Engineer: The target is a SpoVG family protein from the Microgenomates group: MKILDTVKIKIRLKGIDDNPLAIVTLNLNDEIELRFCPILWKQSHTGLFFTMPSLKSHGFQNCVVILNEEEYKELQSKVMQEFLEKAKEHYYPDEFKKIEAAVNKEKEEELNIDELPI

The starting antibody Fv is: VH: EVKLEESGGGLVQAGGSMKLSCVASGFTFRDYYMNWVRQSPEKGLEWVAEIDIFSPDYATHYAESVKGRFSISRDDSRSTVYLQMNNLRAEDTGIYYCTREEKYFPWYMSYWGQGTSVTVSS VL: DIVLTQSPASLAVSPGQRATISCRPSESVLAKGLSLLNWFQQKPGQPPKLLIYAATTLESGVPARFTGSGSGTDFSLNIHPMEEDDIAMYFCQQSLSYPETFGGGTKLEIK

Modelled complex:
């Protein structure tokens, strides 16, 4: 909630076959800058999502954790929306269609959590 | 054209020291993690050390077999990564490659040098 | 340490046929929906060259006849159609955890 009121999002786009596909910088209230946040292709380009930067160790660890899950999901949605707007102008139409399909497939998987009535 | 050129290998007595260098060109050196990987017939490919990009305090990581004996460093102004090897053992014999590694997840070694040969005699 | 077991140790394939090389990590290499399992080719007298990263992503300039598959703890490199230029050693490598580790290699030959 407070994050979304003050966040400024900067997106650097890479080549269509690169992973990460994009690198995001988040500016929080002009006081904190979160750098190197990736937009990642899932394996075989079956999804595309924003996440926090990771540190290699004995396994991986996120360098930054947003503790409010609802705020984090809203931030991810805002980043992906701004990414899609920039991507439409940057990539060839057939490439953008693949990007859009991968983003939509990721959204569908999120909505398939068991909150639906039967 | 991306190039990585290792040097400084050769023959050294057990217990001795040697410093390897790797000069990079054709890319922005300061933007890449650098590794040393060695190869021998007995052990195959073995990761040795890594250095990150965050000057001046660069984080470093080492294989357990070399920890305390080897030191990786870099000079971004010279586009060069180094491996200082001390208290060398016969099992350190092999071809030493420098590699560049992408700093973002998923991490991968995108290019390798030609290698420099190190022989540690008893 | 994550041990990578490659099989077979040696493989001979006729030109035009399919070569399949297996790599099995001792632990899952899955993180953030990606398997951090990479494939390298090493021709005689040359350093390793990256073919595939994140299990399935083809490095730029690598021919499309190379295909990576698998997830978690069971991976394959497929070469189809096999060409004489593909005679080499092939190594898998995991980049998820320190120490980074390599498979023992598979020698690919023309039959």
């Amino acid at each position: 909630m407070k994050i979304l009121d003050t966040v400024k999002i900067k997106i650097r786009l890479k080549g269509i076959d690169d992973n990460p596909l994009a690198i995001v910088t988040l500016n929080l209230n002009d006081e904190i800058e979160l750098r190197f946040c990736p937009i990642l292709w899932k394996q075989s380009h079956t999804g595309l999502f924003f996440t926090m930067p990771s540190l290699k160790s004995h396994g991986f660890q996120n360098c930054v954790v947003i503790l409010n899950e609802e705020e984090y999901k809203e931030l991810q949605s805002k980043v992906m929306q701004e990414f899609l707007e920039k991507a439409k102008e940057h990539y060839y139409p057939d490439e953008f269609k693949k990007i859009e399909a991968a983003v939509n497939k990721e959204k569908e998987e999120e909505l398939n959590i068991d909150e639906l009535p039967i | 054209e991306v190039k990585l050129e290792e040097s400084g290998g050769g023959l050294v007595q057990a217990g001795g020291s040697m410093k390897l260098s790797c000069v990079a060109s054709g890319f922005t050196f300061r933007d890449y993690y650098m590794n040393w990987v060695r190869q021998s017939p007995e052990k195959g490919l073995e990761w040795v050390a890594e250095i990150d990009i965050f000057s001046p305090d660069y984080a470093t990581h080492y294989a357990e077999s070399v920890k305390g004996r080897f030191s990786i460093s870099r000079d971004d102004s010279r586009s060069t990564v180094y491996l200082q090897m001390n208290n060398l053992r016969a099992e350190d014999t092999g071809i030493y490659y420098c590699t560049r590694e992408e700093k973002y997840f998923p991490w991968y070694m995108s290019y390798w040098g030609q290698g420099t040969s190190v022989t540690v005699s008893s | 340490d994550i041990v990578l077991t490659q099989s077979p140790a040696s493989l001979a394939v006729s030109p035009g046929q399919r070569a399949t090389i297996s790599c099995r990590p001792s632990e899952s290499v899955l993180a953030k929906g990606l398997s951090l399992l990479n494939w390298f080719q090493q021709k005689p007298g040359q350093p390793p060259k990256l073919l595939i990263y994140a299990a399935t992503t083809l490095e730029s300039g690598v021919p499309a006849r190379f295909t990576g598959s698998g997830s978690g703890t069971d991976f394959s490199l497929n070469i189809h159609p096999m060409e004489e230029d593909d005679i080499a050693m092939y190594f898998c490598q995991q980049s998820l955890s320190y120490p980074e580790t390599f498979g023992g290699g598979t020698k690919l030959e023309i039959k």

How does it sit?

Analyst: VH CDR3 lays aromatic side chains against the target's Phe36, Leu40 and Phe60, while VL reaches the loops around Gln43 and Phe60. Acids from both chains pair with the target's Lys56. All structures here are modeled, and every binding outcome is a prediction, not a measurement. Numbering is sequential along each chain, and residues without VH or VL belong to the target. The template is the best design so far.

Engineer: Does the binder attach better with VH lysine 103 to glutamate and VL alanine 31 to methionine?

Analyst: No, it is predicted to attach less well. VH Lys103 rests on Phe36 and VL Ala31 on Phe60. The mutant has no reliable pose, so the contacts can't explain the loss.

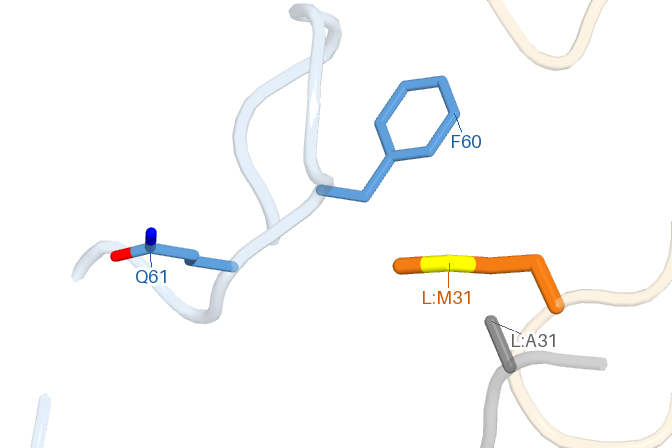
VL alanine 31 to methionine near Phe60 and Gln61, with the old side chain gray, the new orange and target residues blue. Dashes in these pictures mark polar contacts in a single prediction; the description keeps to bonds found in a majority of the models.

Engineer: Is binding impaired by VH phenylalanine 105 to glycine and VH tryptophan 107 to glutamate?

Analyst: Yes, severely, in the prediction. VH Phe105 covers Leu40, and VH Trp107 lies across Ser54, Leu55, Lys56 and Phe60. No dependable pose emerges, plausibly because removing both rings strips away much of the nonpolar contact.

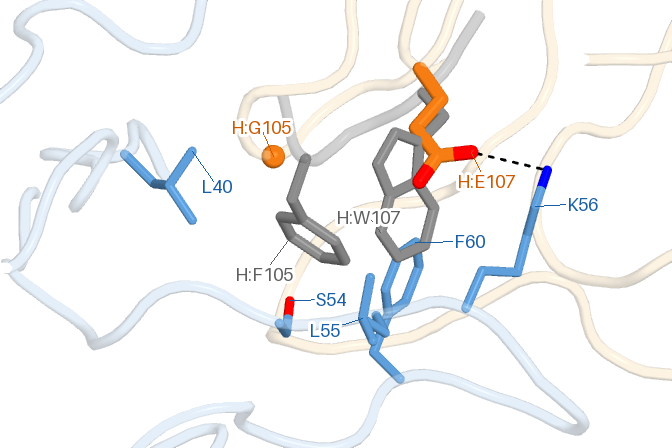
VH tryptophan 107 to glutamate and phenylalanine 105 to glycine, with Leu40, Leu55, Lys56 and Phe60.

Engineer: What is the effect on affinity of VH tyrosine 108 to glutamate, with VL alanines 31 and 55 to valine?

Analyst: Strongly negative, as modeled. VH Tyr108 grazes Asn19, VL Ala55 grazes Gln43, and VL Ala31 meets Phe60. Branched valines might crowd those spots, but the mutant's placement is too uncertain to tell.

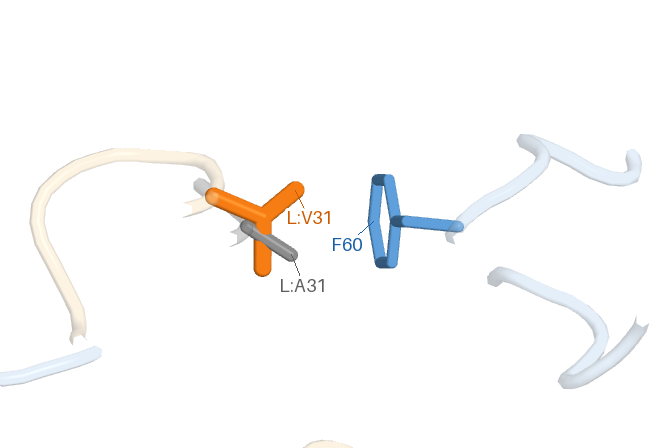
VL alanine 31 to valine beside Phe60.

Engineer: Is the target held less tightly after VH tryptophan 107 to leucine, VL threonine 56 to leucine and VL tyrosine 98 to asparagine?

Analyst: Yes, far less tightly, by prediction. VH Trp107 and VL Tyr98 both lie against Lys56, and VL Thr56 touches Gln43. The new pose is unresolved, though smaller side chains may cover the Lys56 loop poorly.

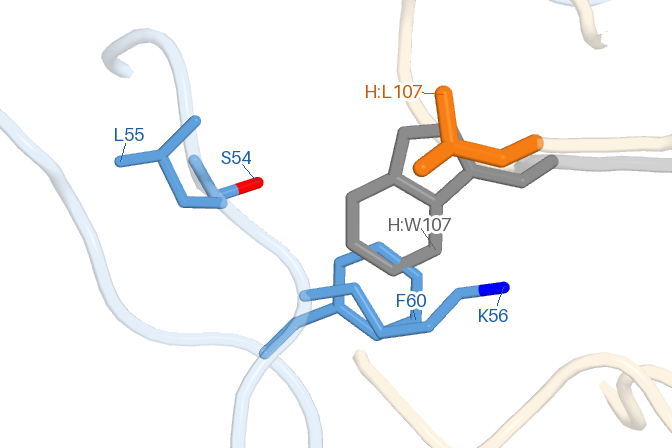
VH tryptophan 107 to leucine, with Ser54, Leu55, Lys56 and Phe60.

Engineer: Does it attach better with VH phenylalanine 105 to tyrosine and VL leucine 96 to tyrosine?

Analyst: No, weaker attachment is expected. VH Phe105 contacts Leu40, and VL Leu96 contacts Gly59 and Phe60. Hydroxyls may suit these nonpolar contacts badly, but there is no trustworthy pose to check.

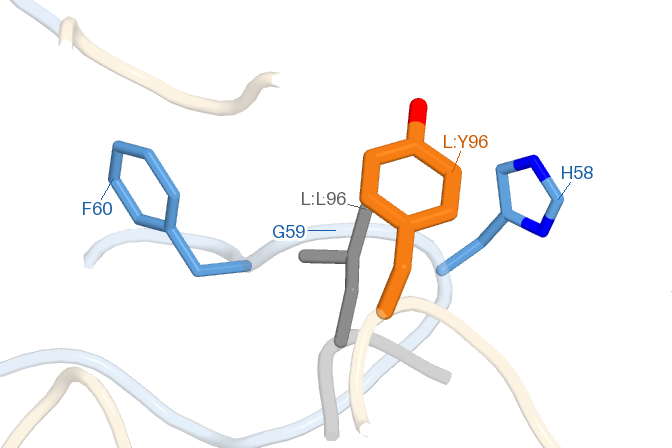
VL leucine 96 to tyrosine near His58, Gly59 and Phe60.

Engineer: Do VH tyrosine 104 to phenylalanine and VH phenylalanine 105 to tryptophan impair binding?

Analyst: Yes, predicted binding falls. VH Tyr104 hydrogen-bonds to Arg12 and nestles against Pro20, Ile23 and Phe36. Phenylalanine lacks its hydroxyl, and tryptophan adds bulk by Leu40. With the pose uncertain, either could be responsible.

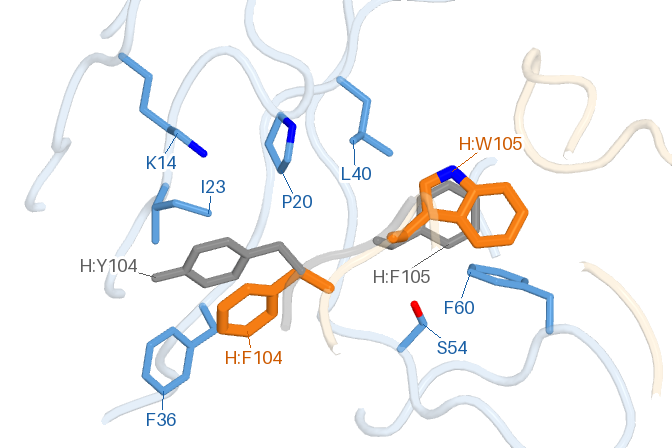
VH tyrosine 104 to phenylalanine and phenylalanine 105 to tryptophan, with Pro20, Ile23, Phe36 and Leu40.

Engineer: Are VL serine 95 to threonine and VL tyrosine 98 to proline positive, negative or null for affinity?

Analyst: Negative, as computed. VL Ser95 only brushes Lys56, but VL Tyr98 makes backbone hydrogen bonds with Ser57 and His58. Proline has no amide hydrogen and could disturb that pairing, although the mutant yields no firm pose.

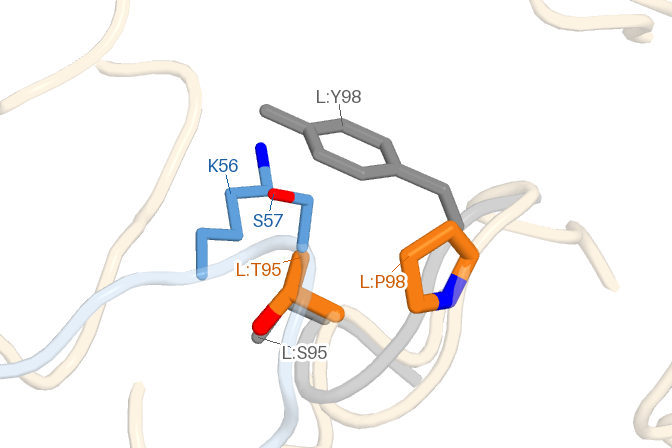
VL tyrosine 98 to proline and serine 95 to threonine, with Lys56 and Ser57.

Engineer: Is the target bound less tightly after VH glutamate 101 to aspartate and VL valine 29 to isoleucine?

Analyst: No, about equally tightly in the model. The shorter acid keeps the salt bridge to Lys56, and neither residue at VL 29 makes steady target contact. Packing grows around Leu55 and Lys56, while VL Lys32 loses Thr51 and Met52. The starting design remains the template.

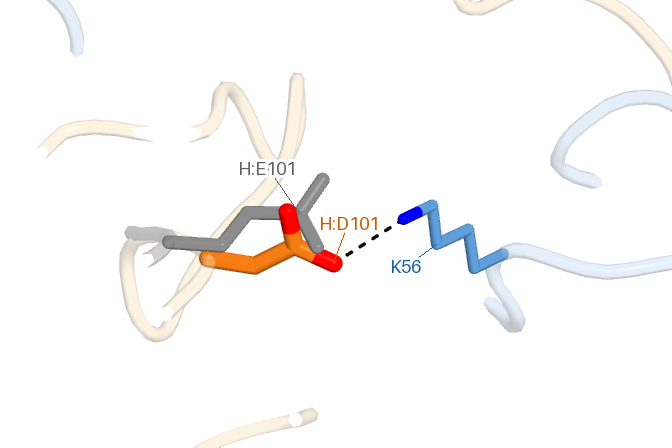
VH glutamate 101 to aspartate beside Lys56.

Engineer: Does attachment improve with VL tyrosine 53 to leucine and VL alanine 55 to glycine?

Analyst: No, it is predicted to worsen. The framework residue VL Tyr53 hydrogen-bonds to the Asn19 backbone, whereas leucine merely grazes Asn19. Glycine gives up a faint touch on Gln43. Other contacts come and go, so the lost bond is only one possible cause.

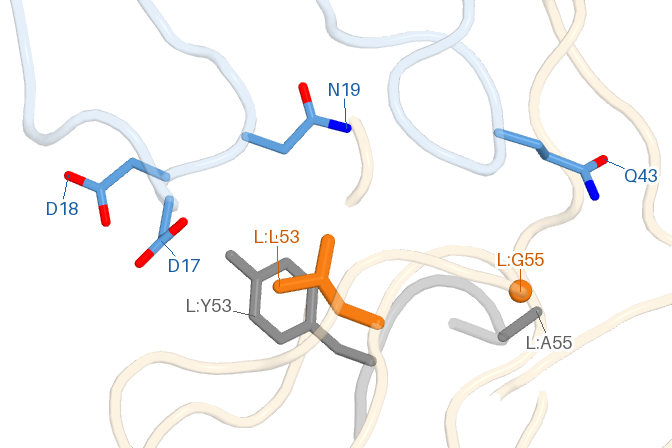
VL tyrosine 53 to leucine and alanine 55 to glycine, with Asp17, Asp18, Asn19 and Gln43.

Engineer: Is binding impaired by VL alanine 31 to valine, leucine 34 to tryptophan and threonine 56 to aspartate?

Analyst: Yes, the modeled loss is large. VL Ala31 meets Phe60, VL Leu34 fits against Lys42 and Gln43, and VL Thr56 also touches Gln43. Tryptophan may be too bulky there, but no credible pose separates the mutations.

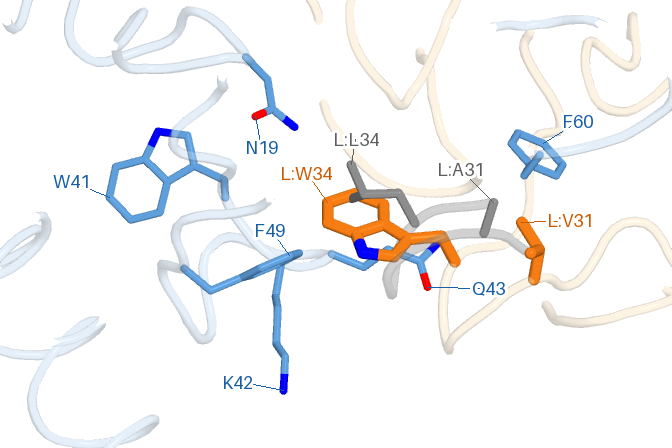
VL leucine 34 to tryptophan and alanine 31 to valine, with Trp41, Lys42, Gln43 and Phe60.

Engineer: How do VH phenylalanine 54 to tyrosine and VL leucine 34 to phenylalanine affect affinity?

Analyst: Very negatively, the prediction says, again without a settled pose. VH Phe54 leans on Phe36 in the template. Both mutants with a ring at VL 34 fare badly, hinting at limited room by Lys42 and Gln43, though both carry other mutations.

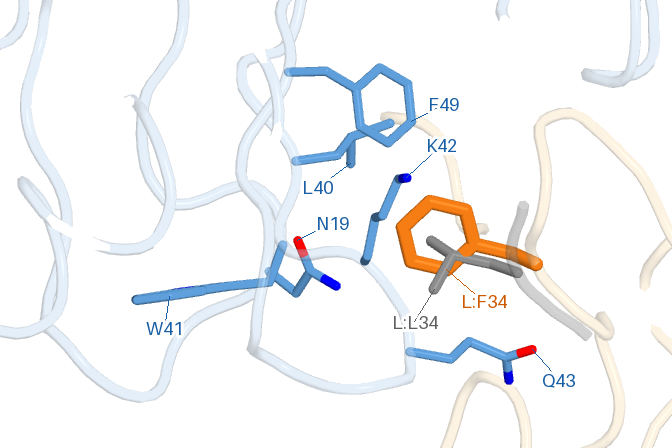
VL leucine 34 to phenylalanine near Leu40, Trp41, Lys42 and Gln43.

Engineer: Is the target held less tightly after VH glutamate 101 to aspartate, lysine 103 to glutamate and tyrosine 104 to glutamine?

Analyst: No, more tightly, as predicted, and this becomes the template. The pose shifts. VH Glu103 forms salt bridges with Arg12 and Lys14, which lysine would repel, and touches Ile23 and Phe36. VH Gln104 gives up tyrosine's bond to Arg12, instead hydrogen-bonding to Ser54 and the Phe36 backbone and lying against Pro38 and Pro53. VH Asp101 keeps Lys56. Since VH Glu103 also appears in a losing mutant, it may need these companions.

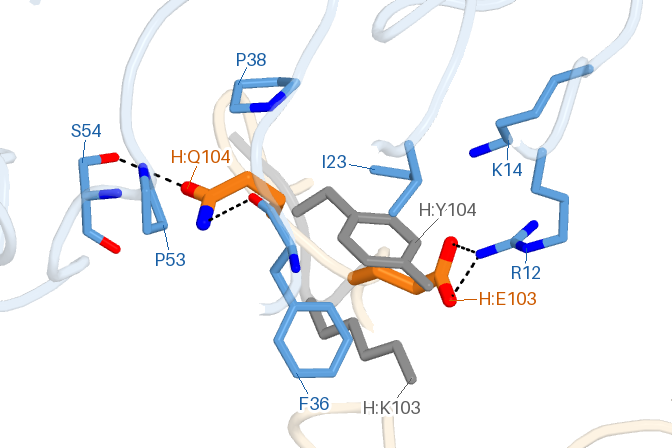
VH tyrosine 104 to glutamine and lysine 103 to glutamate, with Arg12, Lys14, Phe36, Pro38, Pro53 and Ser54.

Engineer: Does it attach better with VL serine 35 to asparagine and VL tyrosine 53 to glutamate?

Analyst: Yes, better attachment is predicted, and both are carried forward. VL Asn35 keeps serine's backbone hydrogen bond to Gln43 and adds another through its side-chain amide. VL Glu53 loses tyrosine's bonds to the Asp17 and Asn19 backbones, so those are evidently dispensable here. The Gln43 bond is the likelier benefit, though it isn't isolated.

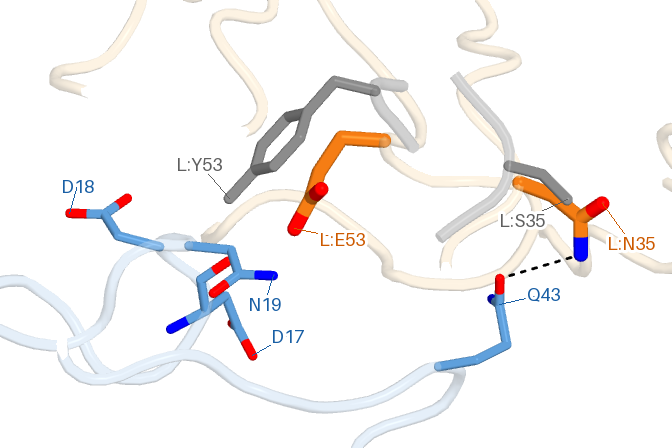
VL tyrosine 53 to glutamate and serine 35 to asparagine, with Asp17, Asp18, Asn19 and Gln43.

Engineer: Is binding impaired by VL alanine 31 to methionine and VL glutamate 59 to aspartate?

Analyst: Not at all; predicted binding is enhanced, and the template takes both. VL Met31 keeps the Phe60 contact with a longer, flexible side chain. VL Glu59 sits near the like-charged Asp18, whereas aspartate only skims Asp17, probably easing repulsion. The same methionine appears in an earlier loser, so its value may depend on context.

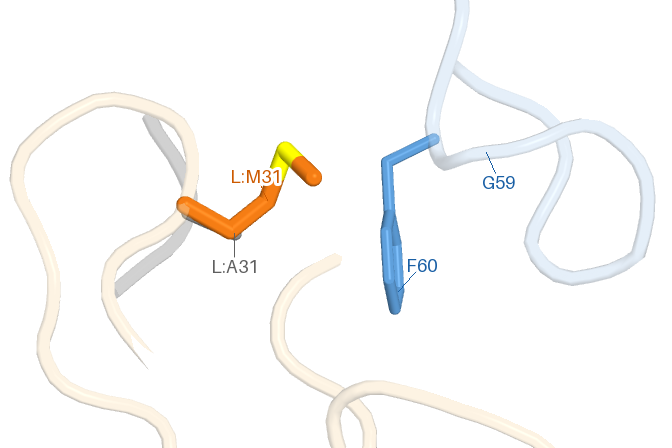
VL alanine 31 to methionine beside Gly59 and Phe60.

Engineer: What is the effect of VH tyrosine 32 to glutamate, VH glutamate 103 to tryptophan and VL serine 60 to histidine?

Analyst: Sharply negative for predicted affinity, with no reliable pose. VH Tyr32 and VL Ser60 hardly reach Lys14 and Asp17, respectively. VH Glu103, however, bridges Arg12 and Lys14, which tryptophan cannot do, making that mutation the main suspect.

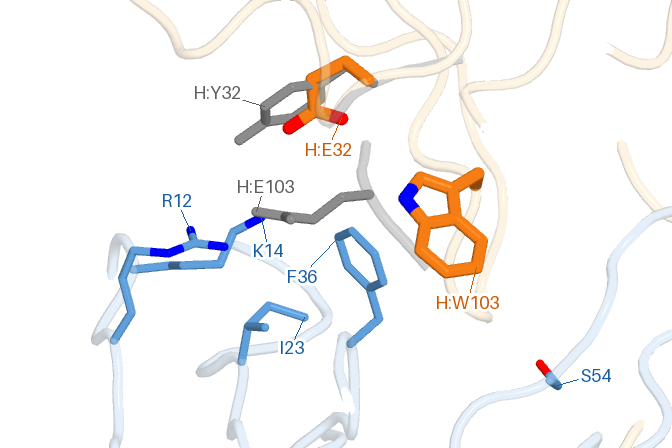
VH glutamate 103 to tryptophan and tyrosine 32 to glutamate, laid onto the template's pose, with Arg12, Lys14 and Ile23.

Engineer: Is the target bound less tightly after VL threonine 57 to tyrosine and VL leucine 96 to glycine?

Analyst: Yes, less tightly in the model. VL Thr57 touches His45, and tyrosine adds hydrogen bonds to the backbone of Lys42, Ser44 and His45. VL 96 only brushes Phe60 either way. Despite the new bonds, VH Pro106 and VH Tyr108 lose their packing on Asn19. That, or glycine loosening VL CDR3, may outweigh the gain.

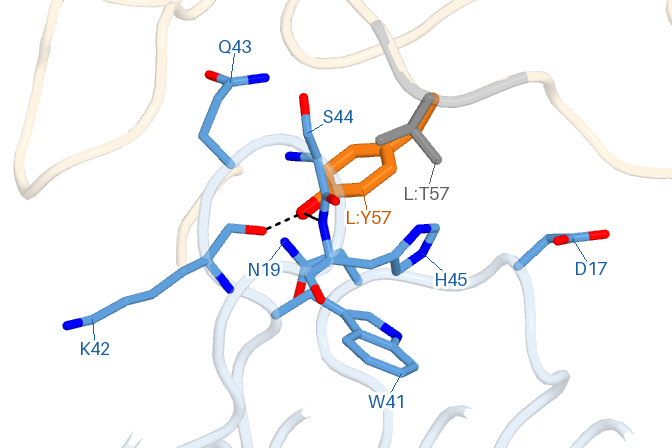
VL threonine 57 to tyrosine, with Lys42, Gln43, Ser44 and His45.

Engineer: Does it attach better with VH glutamate 50 to tyrosine and VL serine 95 to threonine?

Analyst: No, it is expected to attach far less well. VH Glu50 forms a salt bridge with Lys56, while tyrosine just grazes Ser57. VL 95 stays marginal at Phe60, and VL Tyr98 loses its packing on Ser57. The missing charge pair is the likeliest cause.

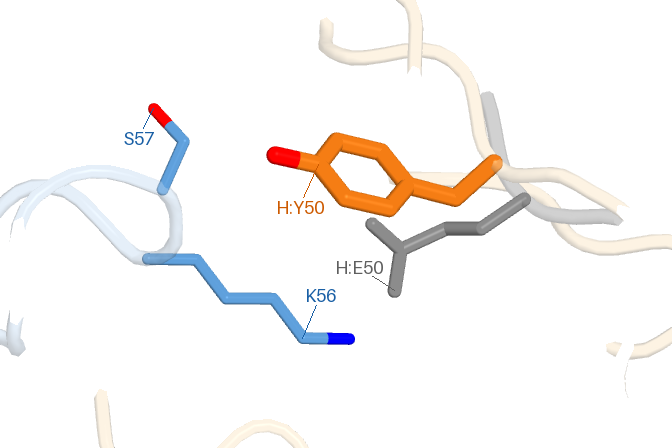
VH glutamate 50 to tyrosine near Lys56 and Ser57.

Engineer: Which design is best overall?

Analyst: The template with VH Asp101, Glu103 and Gln104, and VL Met31, Asn35, Glu53 and Asp59. It is predicted to bind far better than the start, with a confidently modeled interface: VH: EVKLEESGGGLVQAGGSMKLSCVASGFTFRDYYMNWVRQSPEKGLEWVAEIDIFSPDYATHYAESVKGRFSISRDDSRSTVYLQMNNLRAEDTGIYYCTRDEEQFPWYMSYWGQGTSVTVSS VL: DIVLTQSPASLAVSPGQRATISCRPSESVLMKGLNLLNWFQQKPGQPPKLLIEAATTLDSGVPARFTGSGSGTDFSLNIHPMEEDDIAMYFCQQSLSYPETFGGGTKLEIK

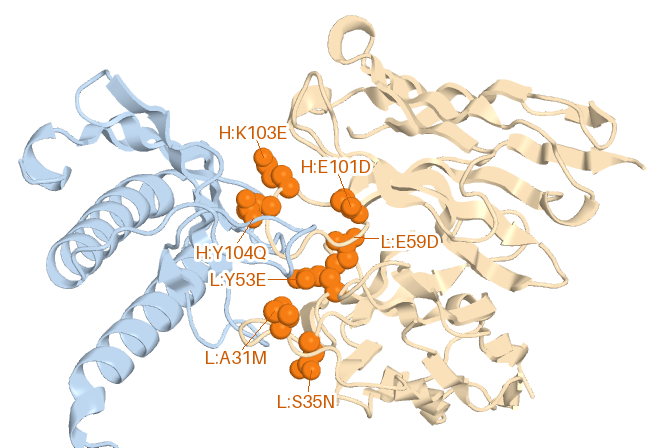
The whole final complex, with the target pale blue, the binder pale orange and side chains that differ from the start as orange spheres.

Engineer: What does this target want from a binder?

Analyst: The predictions favor acids facing its basic residues: VH Glu50, VH Asp101 and VL Glu100 around Lys56, and VH Glu103 between Arg12 and Lys14. They favor amides at VH 104 and VL 35, bonding to Ser54 and Gln43. Nonpolar cover comes from VH Phe105, VH Trp107 and VL Met31 over Leu40, Leu55 and Phe60, with VL Tyr98 against Lys56 and Ser57.

Most mutations come in groups, so the cautions are inferences. The predictions argue against replacing those acids with rings, shrinking VH Trp107, or putting aromatics at VL 34, valine at VL 31 or proline at VL 98. A long acid close to Asp18 also looks best avoided at VL 59.